# Reading a helical groove: designing against a Moorena glycosyltransferase

The most distinctive residue at this site is a histidine. It sits on a target helix among greasy neighbours, so it offers a polar handle in a mostly hydrophobic patch. Around it lie phenylalanines, leucines and valines, with charged residues toward the edges. What should a binder place against such a surface?

The target is a family 4 glycosyltransferase from unclassified Moorena, possibly one domain of it. Enzymes of this family transfer sugars. The binder is an 80-residue minibinder with three helices. Everything below, shapes and rankings alike, is computed from predicted structures; nothing was measured, and whether any design really binds is unknown.

Target sequence: MFSIPLVILVPSAYGRMLLRLANTVKERSDIHLQIFAAGNDWPLEKVKEMTEAGIYKGFKPFEQLKSDFQQADAFLTVMSFEKAEEPFMKTSFTTKWLDYVPYGKPVFVWAPDYSTAYQFAHQHRAGIAVSEDDPVALVKAMIDAASNLETWQAACGGARKAAETVLNAEKIHTLFVDRVNHVCRQSQDTPNIDDLKELAR

Starting binder: SEAKEILERALVDFKMDFLFFMANLDPDEYPEQAKAFRLKIDKLVERAEAVGDEDLEARVRFLREKADSYLDAVERALNS

The two are predicted to dock like this:
Amino acid sequence: MFSIPLVILVPSAYGRMLLRLANTVKERSDIHLQIFAAGNDWPLEKVKEMTEAGIYKGFKPFEQLKSDFQQADAFLTVMSFEKAEEPFMKTSFTTKWLDYVPYGKPVFVWAPDYSTAYQFAHQHRAGIAVSEDDPVALVKAMIDAASNLETWQAACGGARKAAETVLNAEKIHTLFVDRVNHVCRQSQDTPNIDDLKELAR
Amino acid sequence: SEAKEILERALVDFKMDFLFFMANLDPDEYPEQAKAFRLKIDKLVERAEAVGDEDLEARVRFLREKADSYLDAVERALNS
């Protein structure tokens, strides 16, 4: 049985995506989806239905999610397939990568292929990405990975490597400072490094 | 409050997205991406105003000021 906690904070263009996924898995015994979200645009009867099914968990402050993450088998992050959201999906890296990868478990990504999450998972082999706007395709990818030890272990390894390298918080901060200074060094208007550190704080 | 905690998390998300954007800055894509970030932070200010928490509103306005400052500095450098 999988336990895949999702942390979704409002407003969510993802509400319809997650409801479609929840409907797809609610009768399954091999996937247990857990959605930790502060809000959604679901009808009230669907919220009640998914709460009773153990799928909709509601809002939980991040510090209270650590035990749920430790008990989960895998994680899921989603990005919108809506055309109007495309500019935001190309610039939203999402902190879920940083939240998930330290646990060294597979990260599933359900997102358009132009999105940052899809590109990152593919480029760094940091997760298992599905670019079909079809929850059945996502579920198939989860089952296939769970049924193949080599695939599962590779996804775990990718998450751990990403946590140690490209997603290391201190390295990200250092790269941010170095990159801004590099781009700006031919200008007399280089930002102060202490100001950059304050933003990251 | 629940609304305040949701917005606090959204601020963390914005800060990390912005850091990654600037750390991997691509001069060719910068104008479109910078525009998206300006829209994101403007929306966060609107949300902070709706919540009505004075401290949170001040912090989000400060974040916008700093983010805009960095975006402006890079824009000037790329145009020089």

The histidine is H173 of the target. The model does not place the starting binder confidently, so its first contacts are unknown. Each candidate below is compared with the incumbent, the best design so far, which at first is the starting binder.

## Helix 1, across from H173

What happens if L19, midway along the binder's first helix, becomes isoleucine (L19I)?

Prediction: tolerated. The candidate ranks level with the incumbent, which stays. The two side chains are equally greasy and similar in size, so the change is a mild one. With no reliable placement before or after, contacts can't explain the result.

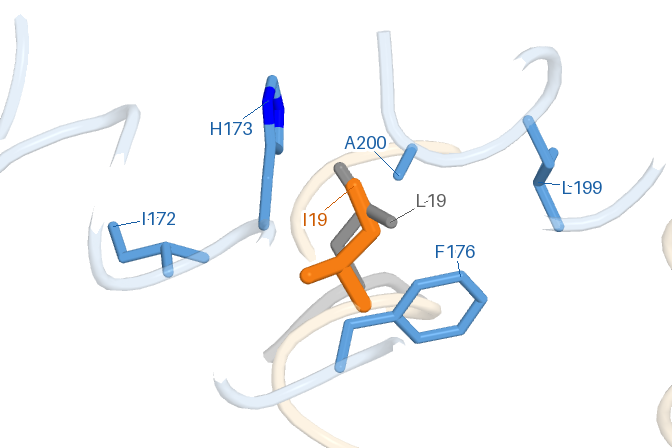
L19I on the binder, with the old side chain in gray, the new one in orange, and target residues I172, H173, F176, L199 and A200 in blue. Here and below, any dashes link polar atoms that lie close in one sampled model; the text counts only contacts that most of the models share.

Does D17N + A73L do more? The first substitution removes a negative charge from helix 1, and the second enlarges a small residue on helix 3.

Prediction: no real change in predicted affinity, and the incumbent stays. Again neither residue is confidently placed against the target, in the old design or the new, so there is no contact to interpret.

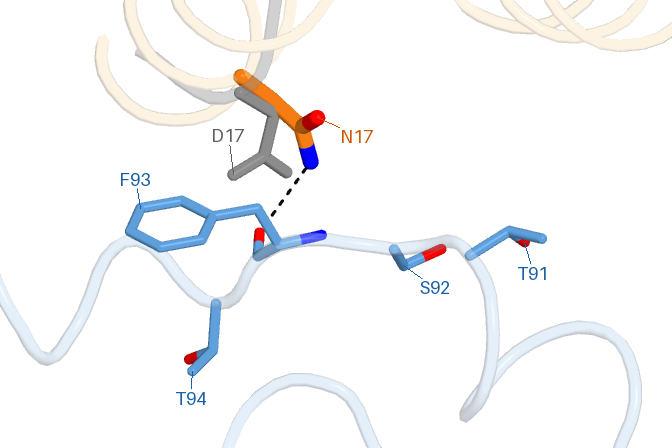
D17N on the binder, near target residues T91, S92, F93 and T94.

Now two greasy positions on helix 1 turn polar: V12R + L19Q. Is that a gain or a loss?

Prediction: the candidate ranks far better and becomes the incumbent. The model now gives these residues a confident placement. R12 rests against the target's T95 and forms a salt bridge with D99, while Q19 hydrogen-bonds to H173 and lies along F176. A fair inference is that each new side chain suits its partner, positive to negative and polar to polar. The pair was tried together, so the credit can't be divided.

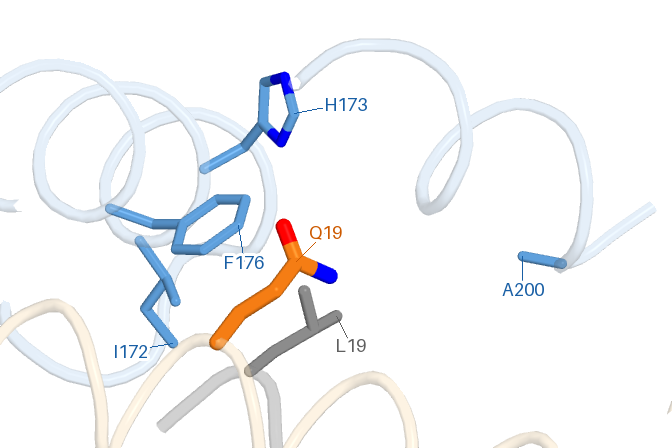
L19Q on the binder, near target residues I172, H173, F176 and A200.

## Helix 2, over P87, F88 and T91

Can more bulk help here? The candidate is I6L + Q33K + A36F. Position 6 is near the start of helix 1; 33 and 36 are on helix 2.

Prediction: tolerated, with no clear movement, so the incumbent stays. I6 touches A38 and F59 of the target, and L6 keeps only A38. K33 stays against T91, as Q33 did. F36 keeps A36's contacts with P87 and F88 and adds T91. Perhaps the small loss at 6 offsets the gain at 36, though the contacts don't settle it.

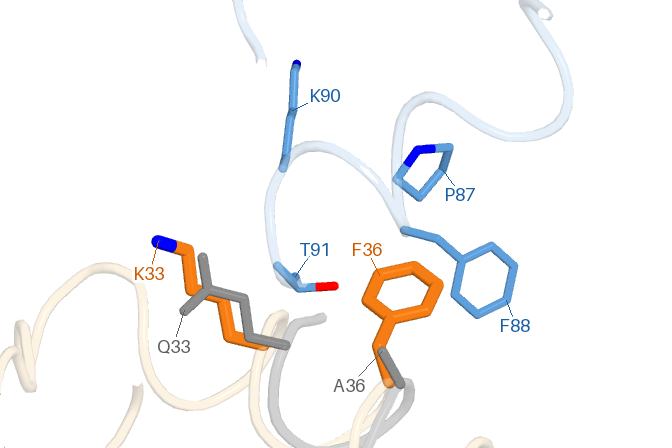
A36F and Q33K on the binder, near target residues P87, F88, K90 and T91.

## From H173 to the R179 turn

What if glutamine 19 gives way to a greasy residue? The candidate is Q19V + E32Y + L63F, touching all three helices.

Prediction: damaging. It ranks far worse, and the incumbent stays. V19 still meets F176 and adds A200, but the hydrogen bond to H173 is gone. Y32 keeps E32's contact with P87, and F63 holds L199 while losing L196. One inference is that valine leaves H173 without a polar partner, but three substitutions share the blame.

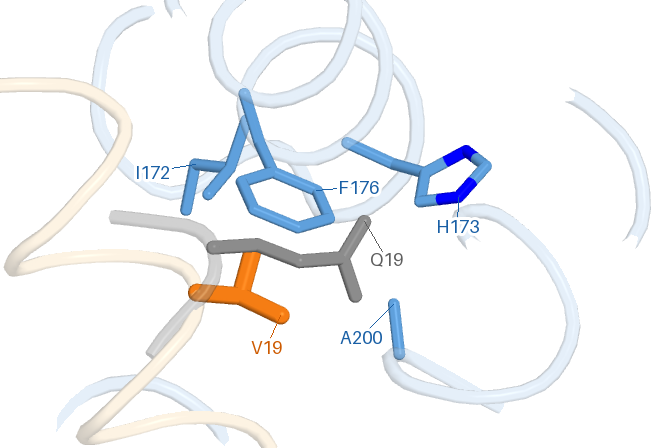
Q19V on the binder, near target residues I172, H173, F176 and A200.

Next comes K15H + L25W. Position 15 is on helix 1, and 25 is in the loop that follows it. Does aromatic character help?

Prediction: the candidate comes out behind, and the incumbent stays. K15's side chain hydrogen-bonds to the backbone of K197 and lies against L196, K197 and A200. H15 bonds to the backbone of L196 instead and loses its contact with K197. W25 keeps the loop's backbone hydrogen bond to R179 and adds contact with R179 and V183. Those contacts look respectable, so they don't clearly explain the drop.

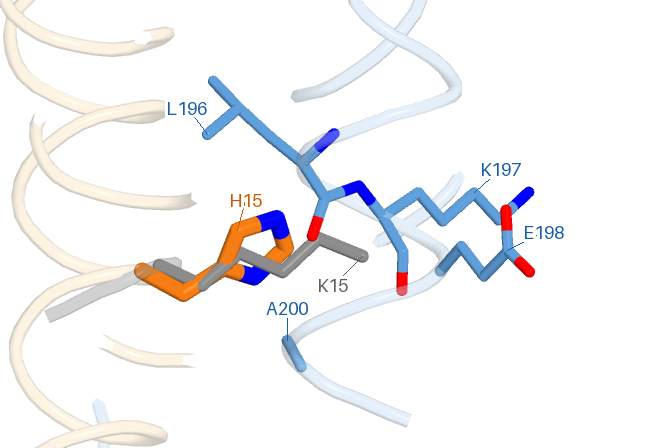
K15H on the binder, near target residues L196, K197, E198 and A200.

## Helix 3, beside D195 and L196

How much depends on the lysine facing D195? The candidate is A36N + L63I + K66W, one substitution on helix 2 and two on helix 3.

Prediction: predicted affinity decreases, and the incumbent stays. N36 loses F88 and keeps only faint contact with P87 and T91. I63 loses L196 and has a weaker hold on L199. K66 has a salt bridge with D195; W66 gives it up and leans on F176 instead. Losing a charge pair is a plausible cost, but the other two positions weaken as well.

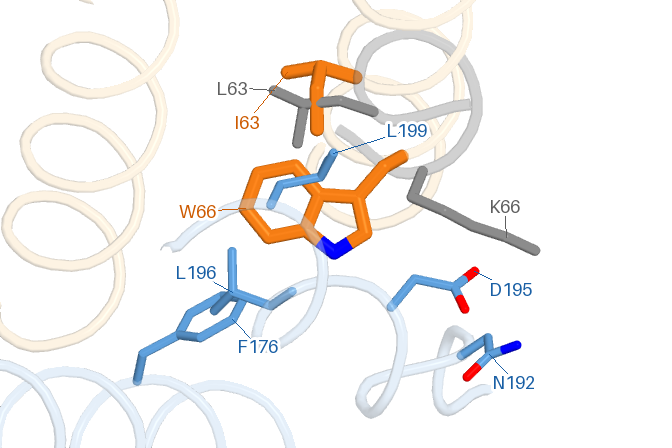
K66W and L63I on the binder, near target residues F176, N192, D195, L196 and L199.

Y70, also on helix 3, is large and well connected. What does shrinking it to valine (Y70V) do?

Prediction: advantageous. The candidate ranks better and becomes the incumbent. Y70 touches F176, P191, N192, I193 and L196, and its side chain hydrogen-bonds to the backbone of N192 and I193. V70 gives all that up and settles against V180 and L199. A contact list alone would not foretell this. One inference is that a small, greasy side chain suits those aliphatic neighbours better than a bulky one with a hydroxyl. As the only substitution, it takes the credit.

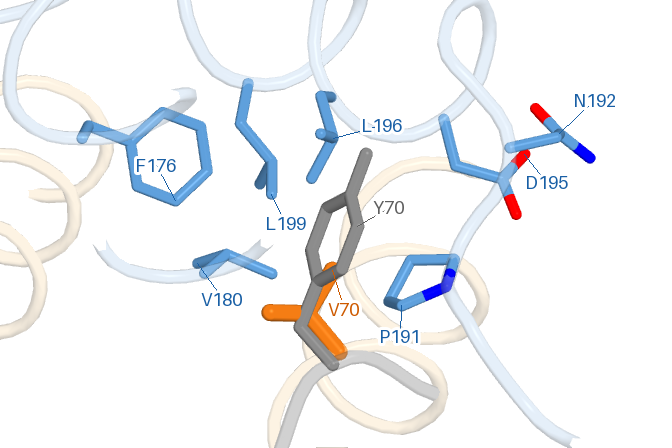
Y70V on the binder, near target residues F176, V180, P191, N192, D195, L196 and L199.

## T91, H173 and the D189 edge

Back on helix 2, does E29K + Q33M matter?

Prediction: tolerated. It ranks about the same as the incumbent, which stays. Residue 29 has no steady contact with the target as glutamate or as lysine, so its reversed charge has little to act on. M33 keeps Q33's contact with T91 and adds K90, with no visible benefit.

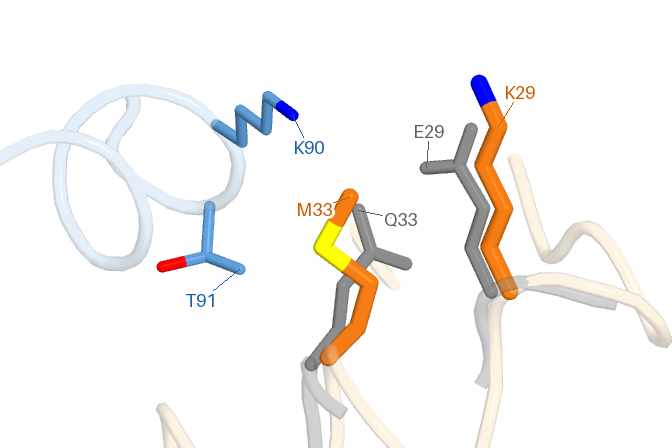
Q33M and E29K on the binder, near target residues K90 and T91.

Can a smaller polar residue replace Q19? The candidate is Q19T + R76K, with position 76 near the end of helix 3.

Prediction: the candidate ranks worse, and the incumbent stays. In the incumbent, Q19 hydrogen-bonds to H173 and to the backbone of L199. T19 still touches H173 and F176 and gains A200, but both hydrogen bonds are lost. K76 keeps R76's salt bridge with D189. The contacts point toward position 19, where threonine may be too short, but the pair doesn't prove it.

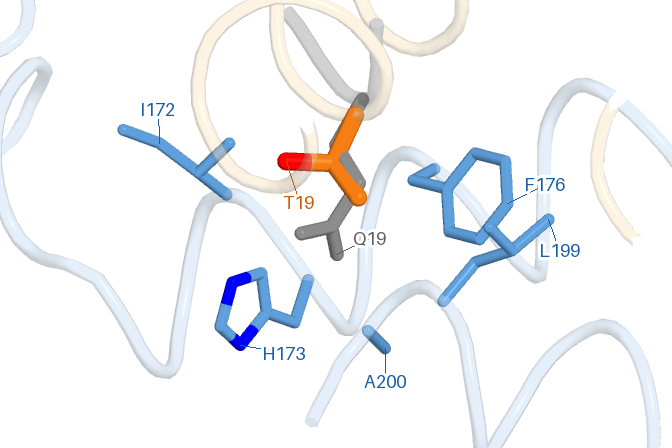
Q19T on the binder, near target residues I172, H173, F176, L199 and A200.

Position 73, on the same helix, sits near D189. Does a positive charge pay there, as A73R?

Prediction: tolerated, level with the incumbent, which stays. A73 only touches P191. R73 keeps that contact and adds a salt bridge with D189 and a hydrogen bond to its backbone. On paper this is a richer interface, yet the ranking doesn't move. R76 already pairs with D189, so a second positive charge may be redundant.

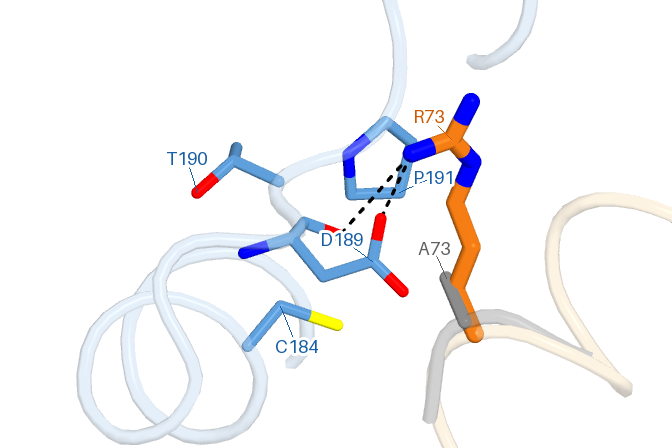
A73R on the binder, near target residues C184, D189, T190 and P191.

What does Q19I, tried alone, say about H173?

Prediction: damaging. The candidate comes out behind, and the incumbent stays. I19 gains greasy contact with I172 and A200 and keeps H173 and F176 as neighbours, but the hydrogen bonds to H173 and to the backbone of L199 disappear. With nothing else substituted, the drop belongs to this position. The likely inference is that extra greasy contact doesn't repay the lost polar pairing.

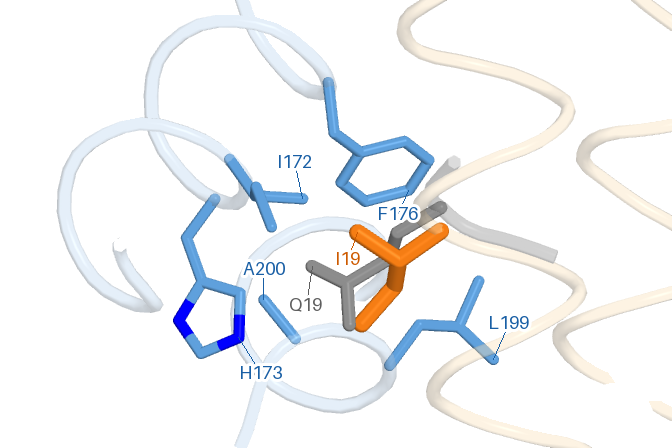
Q19I on the binder, near target residues I172, H173, F176, L199 and A200.

## The K96 corner

The next candidate is R9D + A23G + F37V. It reverses a charge early in helix 1, trims the end of that helix, and shrinks an aromatic residue on helix 2. Is that too much to give away?

Prediction: predicted affinity increases, and the candidate becomes the incumbent. R9 touches the target's L9 and hydrogen-bonds to the backbone of K60. D9 keeps L9, adds F59 and forms a salt bridge with K96. G23 retains only slight contact with L175 and F176, and V37 stays against T91 as F37 did. The new pairing of opposite charges is the plainest candidate reason, though none of the three was tested alone.

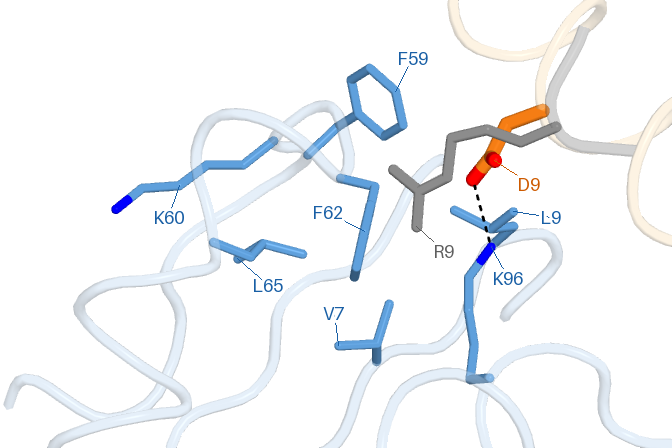
R9D on the binder, near target residues V7, L9, F59, K60, F62, L65 and K96.

## P191, F176 and the acidic end

Position 73 again: would a long, greasy side chain do better, as A73M?

Prediction: tolerated, with no shift in rank, so the incumbent stays. M73 keeps P191 and adds C184, D189 and T190. As with arginine, more contact here brings no predicted gain. This spot may lie at the edge of what matters.

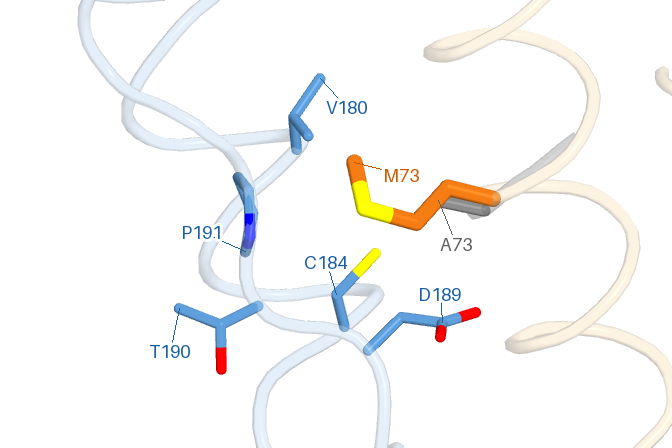
A73M on the binder, near target residues V180, C184, D189, T190 and P191.

How does M22D + Q33S fare, with one substitution near the end of helix 1 and the other on helix 2?

Prediction: the candidate ranks far worse, and the incumbent stays. M22 lies against F176 and V180, and Q33 against T91. After the change, the model no longer places either residue confidently. A negative charge is a poor match for a greasy patch, which makes M22D the likelier culprit, but Q33S can't be cleared.

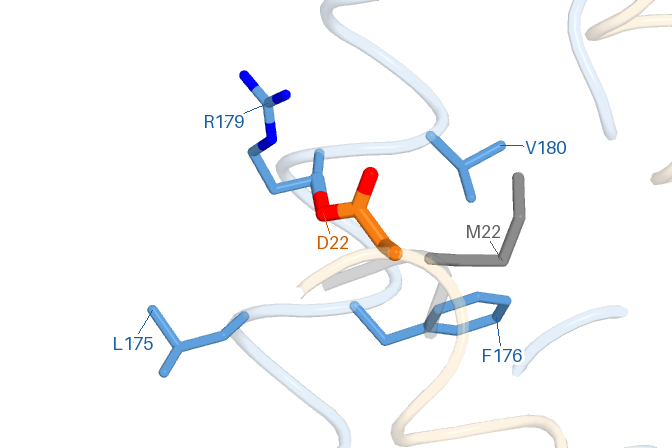
M22D on the binder, near target residues L175, F176, R179 and V180.

Last on this face is K66 once more, in L25I + K40I + K66E. Can the lysines be spared?

Prediction: predicted affinity decreases, and the incumbent stays. I25 keeps the backbone hydrogen bond to R179 but loses V183. I40 keeps F88 but loses hydrogen bonds to S92 and to the backbone of T91. E66 swaps the salt bridge with D195 for hydrogen bonds to the backbone of K197, E198 and L199. Placing a negative charge near D195 and E198 may be costly, but the three effects can't be separated.

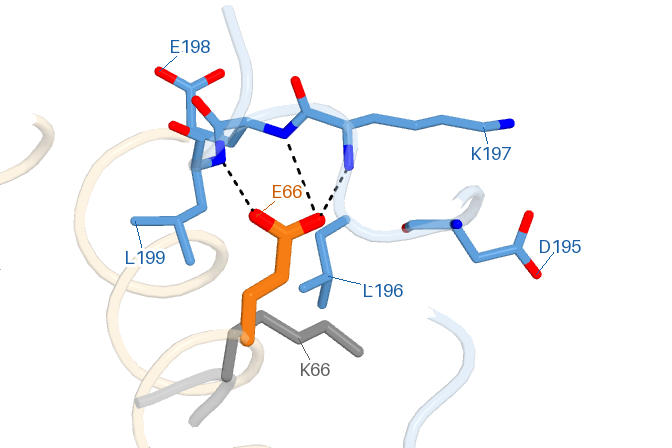
K66E on the binder, near target residues D195, L196, K197, E198 and L199.

## The best design, and what this target wants

The overall best is the incumbent carrying R9D, V12R, L19Q, A23G, F37V and Y70V. It ranks far better than the start, and its predicted interface is confident.

Final binder: SEAKEILEDALRDFKMDFQFFMGNLDPDEYPEQAKAVRLKIDKLVERAEAVGDEDLEARVRFLREKADSVLDAVERALNS

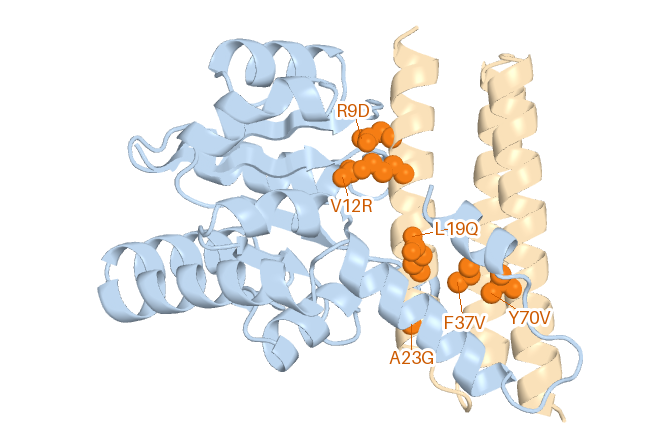
The whole final complex, with the target in pale blue, the binder in pale orange, and side chains that differ from the start as orange spheres.

The predictions favor a polar side chain long enough to reach H173. Glutamine at 19 is the best supported choice: isoleucine falls behind on its own, and valine and threonine do so in combinations. Nearby, the F176 and V180 patch favors greasy residues, with methionine at 22 and a small valine, not tyrosine, at 70.

Charges seem to work best when matched. An acid at 9 facing K96, an arginine at 12 facing D99 and a lysine at 66 facing D195 all fit the predictions, but each was tested only alongside other substitutions. Lysine at 40, near F88 and S92, carries the same doubt.

Some positions are forgiving. Position 73 accepts alanine, arginine or methionine without moving the ranking, and 33 accepts glutamine, lysine or methionine, though serine appears in a damaging pair. What the predictions advise against is trading H173's polar partner for grease, putting a charge into the F176 patch, or assuming that more contacts mean a better binder.